Designing a nanobody against a Pedobacter 2'-5' RNA ligase

The starting design is a nanobody that lays its CDR2 and CDR3 loops against a 2'-5' RNA ligase from Pedobacter, while its framework meets the target's C-terminal tail. All structures and binding effects here are computed, not measured, and may be mistaken.

Target sequence: MEDLYFIAIIPPVGLRERIDEIRKEVSLDHGVYSALKPPVHITLAAPFKLKPAMEQQLIQKLKSLCNFDPFIQKLEDFDGFPEHTVFIKALKNTGISALYKNLKAALKPYTEGSKNPINPHITIAYRDAKEAYPKIMEQYQNRRFREEFLTDHFTLLKHDGKRWNIHSEYYAQPAASQLEMSL

Starting nanobody: QVQLQESGGGLVQPGGSLRLSCAASGFTFSTNDIGWVRQAPGEGREWVSAIIVRRNFAYYADSVKGRFTIARDNVKNTLYLLMDSLKSDDTAVYYCARFDPRYGLSLSELDYWGQGTQVTVSS

Modelled complex:
Amino acid sequence: MEDLYFIAIIPPVGLRERIDEIRKEVSLDHGVYSALKPPVHITLAAPFKLKPAMEQQLIQKLKSLCNFDPFIQKLEDFDGFPEHTVFIKALKNTGISALYKNLKAALKPYTEGSKNPINPHITIAYRDAKEAYPKIMEQYQNRRFREEFLTDHFTLLKHDGKRWNIHSEYYAQPAASQLEMSL
Amino acid sequence: QVQLQESGGGLVQPGGSLRLSCAASGFTFSTNDIGWVRQAPGEGREWVSAIIVRRNFAYYADSVKGRFTIARDNVKNTLYLLMDSLKSDDTAVYYCARFDPRYGLSLSELDYWGQGTQVTVSS
Repeated sequence: MEDLYFIAIIPPVGLRERIDEIRKEVSLDHGVYSALKPPVHITLAAPFKLKPAMEQQLIQKLKSLCNFDPFIQKLEDFDGFPEHTVFIKALKNTGISALYKNLKAALKPYTEGSKNPINPHITIAYRDAKEAYPKIMEQYQNRRFREEFLTDHFTLLKHDGKRWNIHSEYYAQPAASQLEMSL
Repeated sequence: QVQLQESGGGLVQPGGSLRLSCAASGFTFSTNDIGWVRQAPGEGREWVSAIIVRRNFAYYADSVKGRFTIARDNVKNTLYLLMDSLKSDDTAVYYCARFDPRYGLSLSELDYWGQGTQVTVSS
């Protein structure tokens, strides 16, 4: 038997709550539900399967990737992948690109990963949204959304057969940090 | 009553230095996340630097890395921003801000911030 995982950036809880209100609005207005199943997230590694015996090895590998510097992740308005996915744009930056590249390399023993560069986004409708896509885009394509947050961790999510749960969080180590200074 | 009071701004030439101070009161300074936000004329607010207490970590915007240093004095309840190699693009009002860790660095959800101190870098 294999368990199902993905790896993502999870925004701070308050920002997640506001974005989840948008996801619920889309669901209510258009009768779509797939985007509500995971927590609000930016995907770093698409879902992959792993035998339970390999979970601790994966966790140790992910711990070894905590040597990144925190970075600001900007969110800016809405867009879509025709005719499938409507999302909040997450602006590409060197921090998320480096984290994505390092995760992809580290995960090679467990999953093939994408050959493409990251295209960061927060999905608000997908999969069950094909018919509704034009109307969802009409509602959101000119709507303004401007937020930013510090990305200081990445998250392993695990599916329990019903929903996605936060399994473990991997916080940036202070390799380049400034210490608190007494003056 | 939470208070944040900025000082130390002024007019400097490019390449100059300034030290900003933020005197804090009305909360436990050493356990709260606090930093510097700036706003240039006609622009939105942006984070400059912040101390993330639970991570023992200082964040810097890319535009100021290597030039600015954030520091705090938990005895005096004072946050500092040491600014070196100042550029005209650094001209802004600088605010000391405490933020809710649930929102990270979300500018729309700042807990408290001061009245600001003007920094002007003019050639």

Numbering is sequential along each chain, with no antibody scheme. In CDR2, I52, F57 and Y59 cover a nonpolar patch formed by target P70, I72 and L150, while binder R55 makes a salt bridge with target D152 and rests on Y171 nearby. In CDR3, L105 joins that patch, R102 and Y103 lie against the target helix carrying V13, G14 and R18, and S106, S108 and E109 make polar contacts around target E147 and R18. Each candidate is built from and compared with the incumbent, the best design so far.

The first candidate, Y59T in CDR2, ranks worse. Tyrosine spans target I72 and L150, both on strands. Threonine keeps L150 and hydrogen bonds to the backbone of target P70, but loses I72, and the salt bridge from binder E109 to target R18 also goes. The new bond seems a poor trade for a broad ring over nonpolar surface.

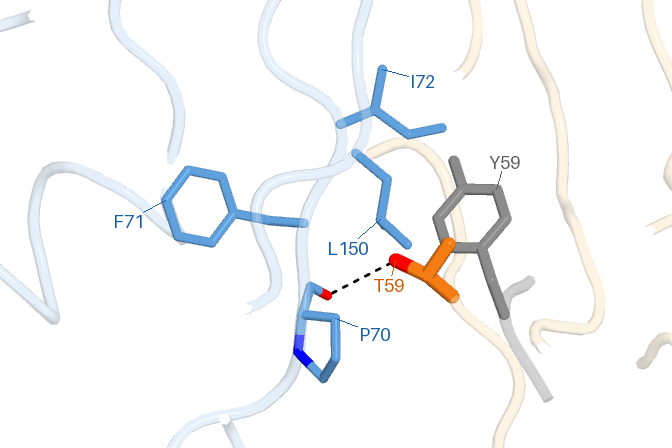
Y59T, with the old side chain gray, the new one orange, and target P70, F71, I72 and L150 blue. Throughout, dashed lines are the polar contacts of just the one model drawn; a bond that most other predictions lack is treated as absent in the text.

With F57H in CDR2, the modelled interface deteriorates. Histidine keeps the contact with target P70 and adds P174, so lost contacts do not explain the result. Possibly the smaller, more polar ring is a poorer partner for proline.

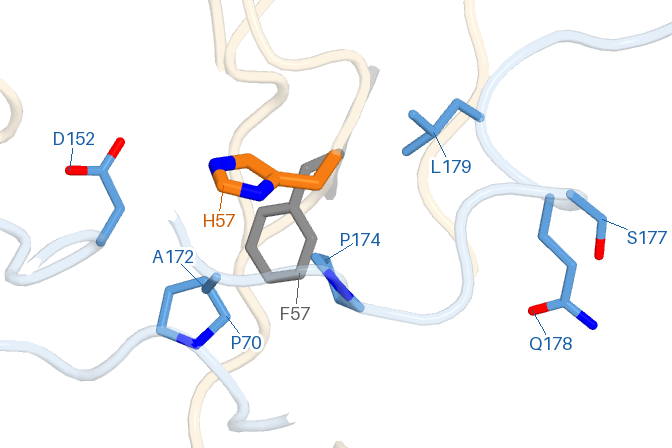
F57H beside target P70, D152 and P174.

Pairing F29V in CDR1 with L105F in CDR3 leaves predicted affinity about the same. Neither residue at binder position 29 holds a contact with the target. Phenylalanine at 105 covers target I72 and L150 as leucine does and also reaches F149, without evident benefit. The starting design remains the incumbent.

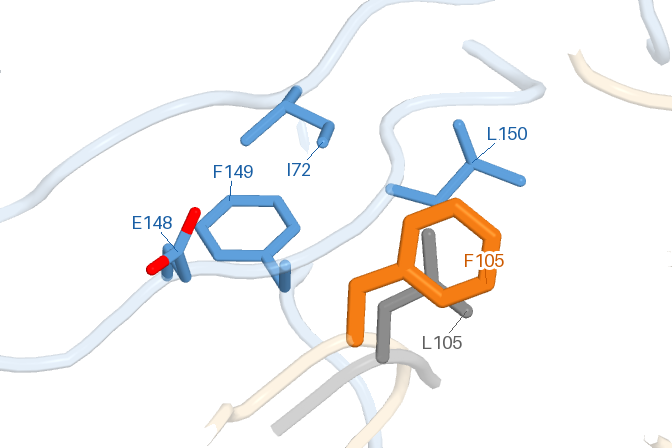
L105F among target I72, F149 and L150.

The CDR2 replacement N56G is predicted to strengthen binding. Asparagine only grazes the target's tail, whereas glycine makes a backbone-to-backbone hydrogen bond with target E180. Similar bonds appear from binder A58 to target Q178 and from binder R72 to target M181. Glycine is small and flexible, which plausibly lets the two main chains draw together. This candidate becomes the incumbent.

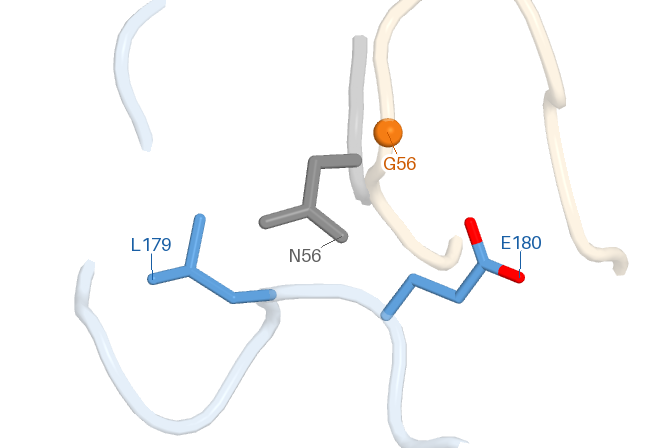
N56G next to target L179 and E180.

Y59R in CDR2 together with R102A in CDR3 ranks far worse. In the incumbent, Y59 covers target F71, I72 and L150, and binder R102 bonds to the backbone of target V13 and G14 while pairing with E17. The candidate cannot be placed reliably, so its contacts are unknown. Putting a charge on the nonpolar patch and removing one at the helix could both hurt.

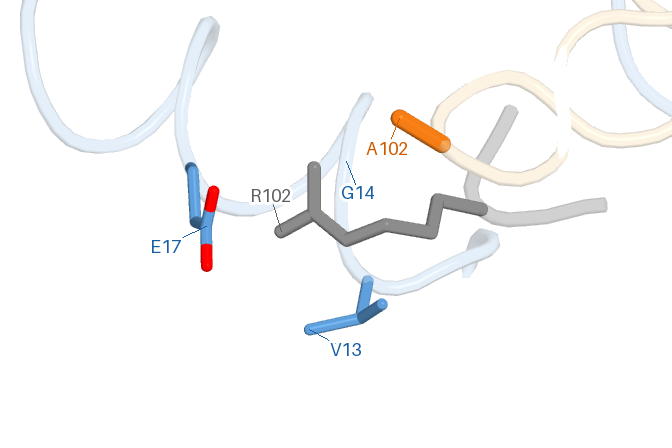
R102A near target V13, G14 and E17, with the variant laid onto the earlier design's pose.

Predicted affinity decreases with S106K in CDR3. Serine hydrogen bonds to target E147. Lysine forms a salt bridge there, but also brings its positive charge close to target R18, and binder S108 loses its own bond to E147. Repulsion and a disturbed polar network probably outweigh the new pairing.

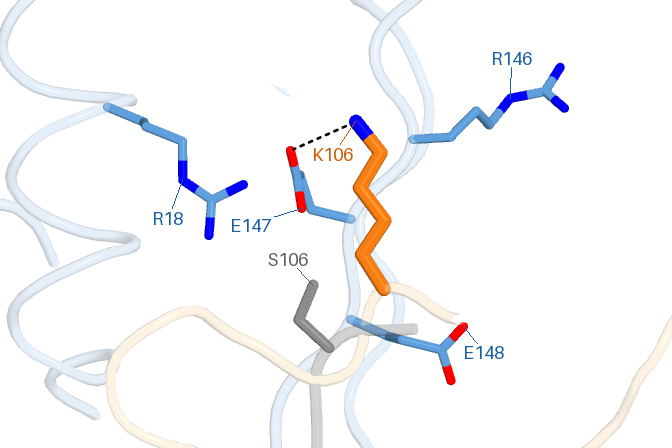
S106K with target R18, R146, E147 and E148.

With G104S in CDR3, the modelled interface improves. Glycine hardly reaches target P12, while serine settles against it and makes a backbone-to-backbone hydrogen bond with target L150. A small side chain seems to fill a gap and help seat the loop against the strand. The incumbent now carries N56G and G104S.

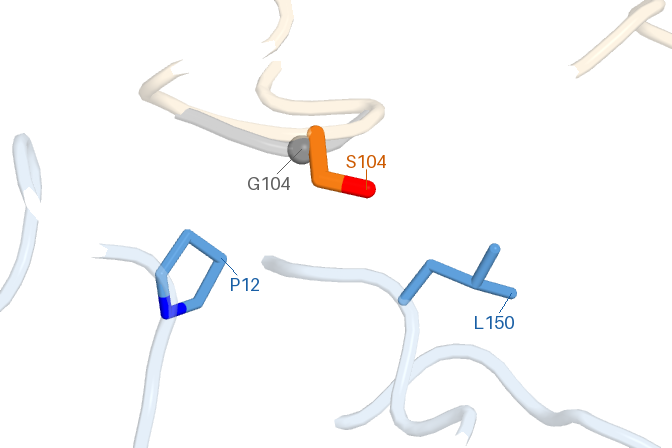
G104S beside target P12 and L150.

Combining R55E in CDR2 with S106R in CDR3 is predicted to weaken binding greatly. No dependable arrangement of the complex emerges. In the incumbent's geometry, glutamate would face the like charge of target D152, and arginine would replace serine's bond to target E147 with a bulky cation near R18. Either or both could be responsible.

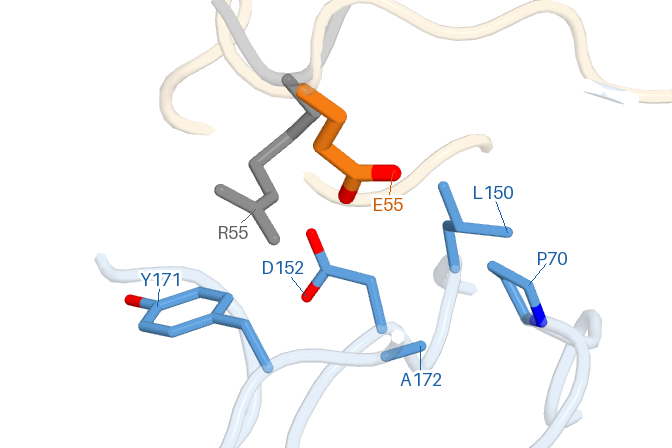
R55E near target D152 and Y171, with the variant laid onto the earlier design's pose.

A candidate with F57Y in CDR2 and Y103F in CDR3 ranks level with the incumbent. Y57 keeps the ring's contacts with target P70, L150 and P174 and hydrogen bonds to D152, which loses its salt bridge to binder R55. At 103, phenylalanine touches target G14, L15 and R18 just as tyrosine does, suggesting that the ring matters more than the hydroxyl. The pair is not adopted.

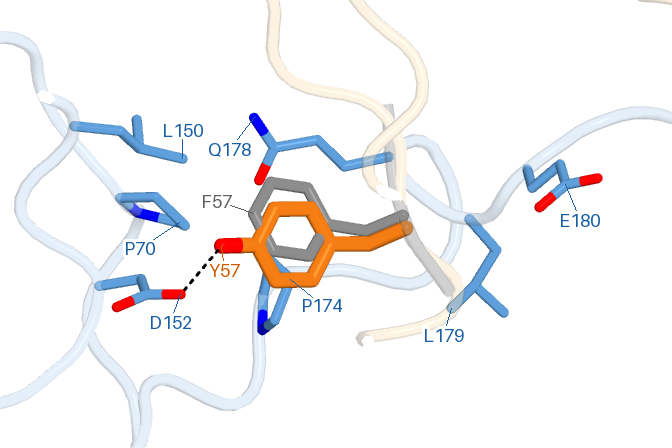
F57Y among target P70, L150, D152 and P174.

F57Y alone leaves predicted affinity essentially unchanged. Target D152 again gains a hydrogen bond from tyrosine and loses its salt bridge to binder R55, and here the ring also slips off target L150. The exchange looks roughly even, and the incumbent stays.

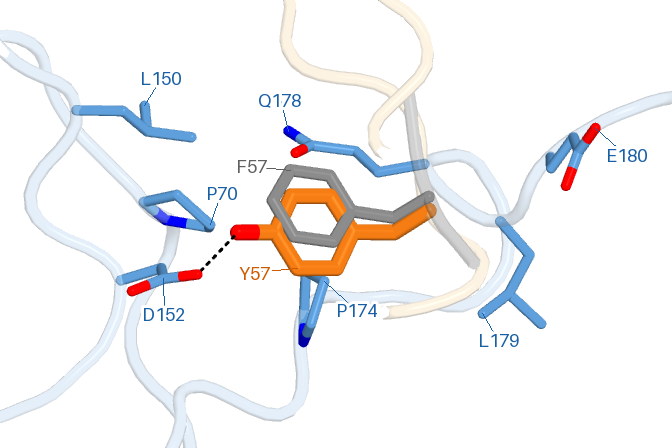
F57Y with target P70, L150, D152 and P174 around it.

S104N in CDR3 makes the modelled interface deteriorate sharply. Asparagine keeps serine's contacts with target P12 and L150 and adds another hydrogen bond to the L150 backbone. Binder R55 loses its bridge to target D152, but that loss is tolerated with F57Y, so the contacts explain the drop poorly. The larger amide may crowd the site, and here D152 gains no substitute partner.

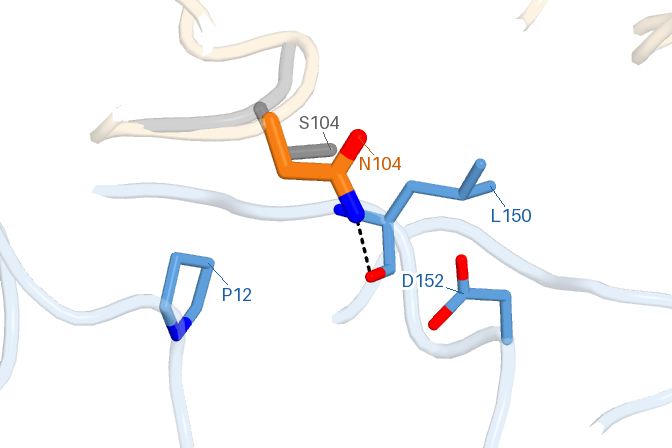
S104N near target P12, L150 and D152.

The CDR1 replacement F29I ranks about the same and is not kept. Neither side chain engages the target steadily. The backbone bonds from binder G56 and A58 to the target's tail disappear at no clear cost, a warning against attributing the benefit of N56G to those bonds alone.

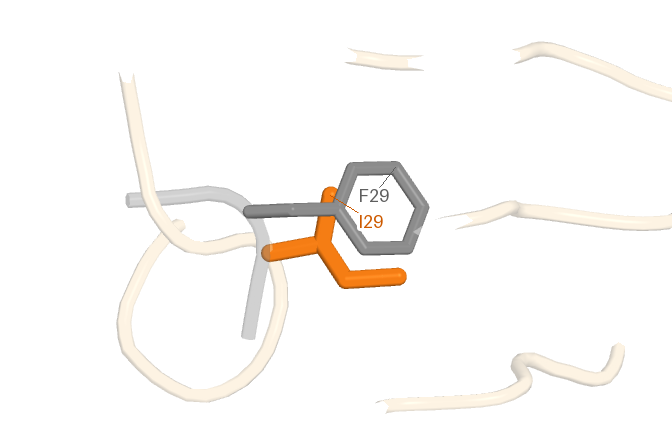
F29I, with no target residue close enough to draw.

Predicted affinity decreases steeply with R55Y in CDR2. Tyrosine hydrogen bonds to target D152 and touches P174, but gives up arginine's charge and its contact with target Y171. Binder Y59 also loses target L150, and some tail contacts lapse. A neutral hydrogen bond donor apparently cannot stand in for arginine at this position.

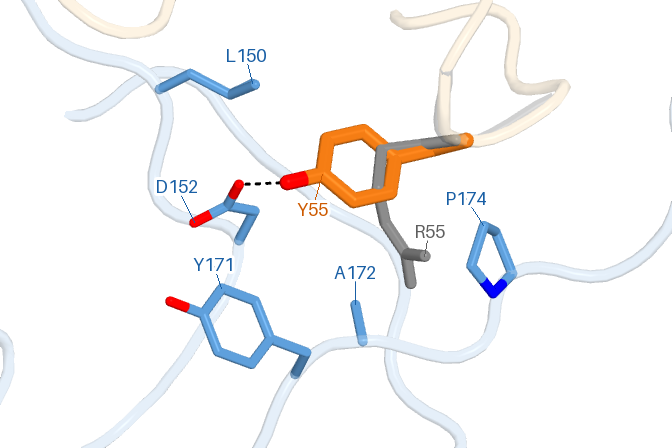
R55Y near target D152, Y171 and P174, with the old binder laid onto the new pose.

T28S in CDR1 with D100N in CDR3 ranks far worse. Neither position has a lasting target contact before or after, and the only loss is between binder W47 and target I72, which hardly accounts for so large an effect. A change in loop shape is conceivable, but neither replacement can be singled out.

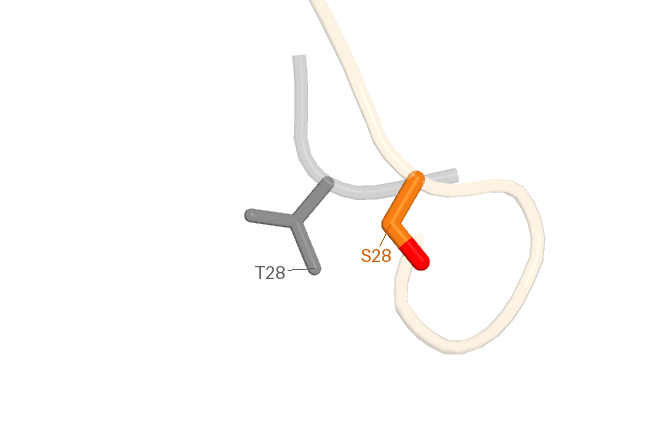
T28S, with no target residue near enough to show.

With R55F in CDR2 and S106N in CDR3, the modelled interface deteriorates severely. The nanobody shifts on the target. Phenylalanine lies against target P70, D152, A172 and P174, with no salt bridge and no Y171 contact. Asparagine still touches target E147 but hydrogen bonds to the R146 backbone instead. Binder R54 takes over the bridge to D152 without rescuing the candidate, and the two replacements' effects cannot be separated.

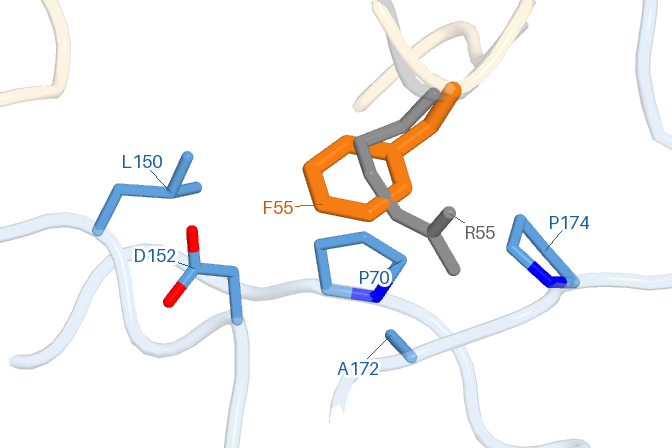
R55F among target P70, D152, A172 and P174, with the old binder laid onto the new pose.

R55V in CDR2 is predicted to weaken binding greatly. Valine loses target D152 and Y171 and only brushes the surrounding surface. Although binder R54 picks up Y171, binder Y59 again leaves target L150. Taken with the other replacements at 55, this suggests that the site favors both arginine's reach and its charge.

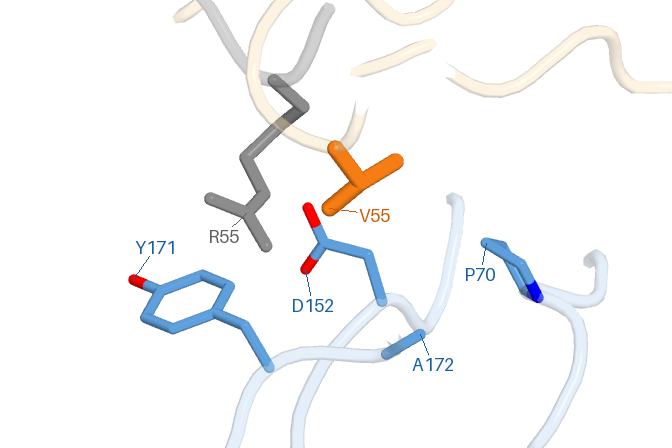
R55V beside target P70, D152, Y171 and A172.

F57Y in CDR2 combined with F99P in CDR3 ranks better. Y57 retains target P70, L150 and P174 and hydrogen bonds to D152, while binder R55 leaves that salt bridge and hydrogen bonds to target Y171. Binder Y59 regains target F71, and binder S104 now bonds to the backbone of target L150 through its side chain. Position 99 makes no persistent target contact with either residue. Since F57Y alone is neutral, the gain appears to need F99P, by itself or in concert with tyrosine. Proline restricts the backbone and may steady CDR3. Both replacements are kept.

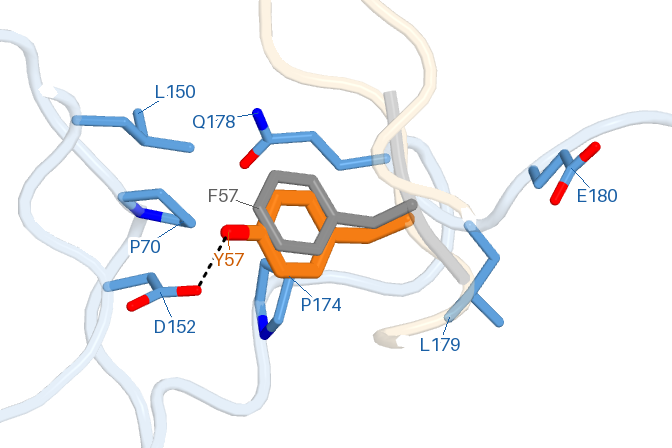
F57Y alongside target P70, L150, D152 and P174.

This candidate is the best overall, carrying N56G, F57Y, F99P and G104S. It ranks far better than the starting design, and its interface is predicted with confidence.

Final nanobody: QVQLQESGGGLVQPGGSLRLSCAASGFTFSTNDIGWVRQAPGEGREWVSAIIVRRGYAYYADSVKGRFTIARDNVKNTLYLLMDSLKSDDTAVYYCARPDPRYSLSLSELDYWGQGTQVTVSS

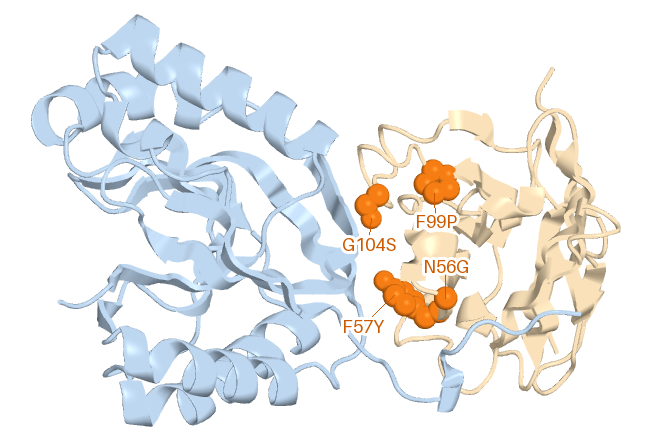
The final complex, with the target pale blue, the binder pale orange, and side chains that differ from the start as orange spheres.

The predictions favor a binder that covers target P70, I72 and L150 with nonpolar side chains: isoleucine at 52, phenylalanine or tyrosine at 57, tyrosine at 59, and leucine or perhaps phenylalanine at 105. Beside this patch they favor arginine at 55, near target D152 and Y171, and glycine at 56, where the target's tail runs along CDR2 and the framework. In CDR3 they favor serine at 104 against target P12 and L150, and serine at 106 beside target E147. The best design also keeps R102 and an aromatic ring at 103 on the target helix, and pairs proline at 99 with tyrosine at 57.

The predictions disfavor replacing binder R55, placing histidine at 57 or threonine at 59, enlarging 104 to asparagine, or putting a long cation at 106 near target R18. Changes to binder D100 and R102 deserve caution, although each is tested only in a pair. Added contacts alone are a poor guide on this surface, where the size and charge of a side chain seem to count for more.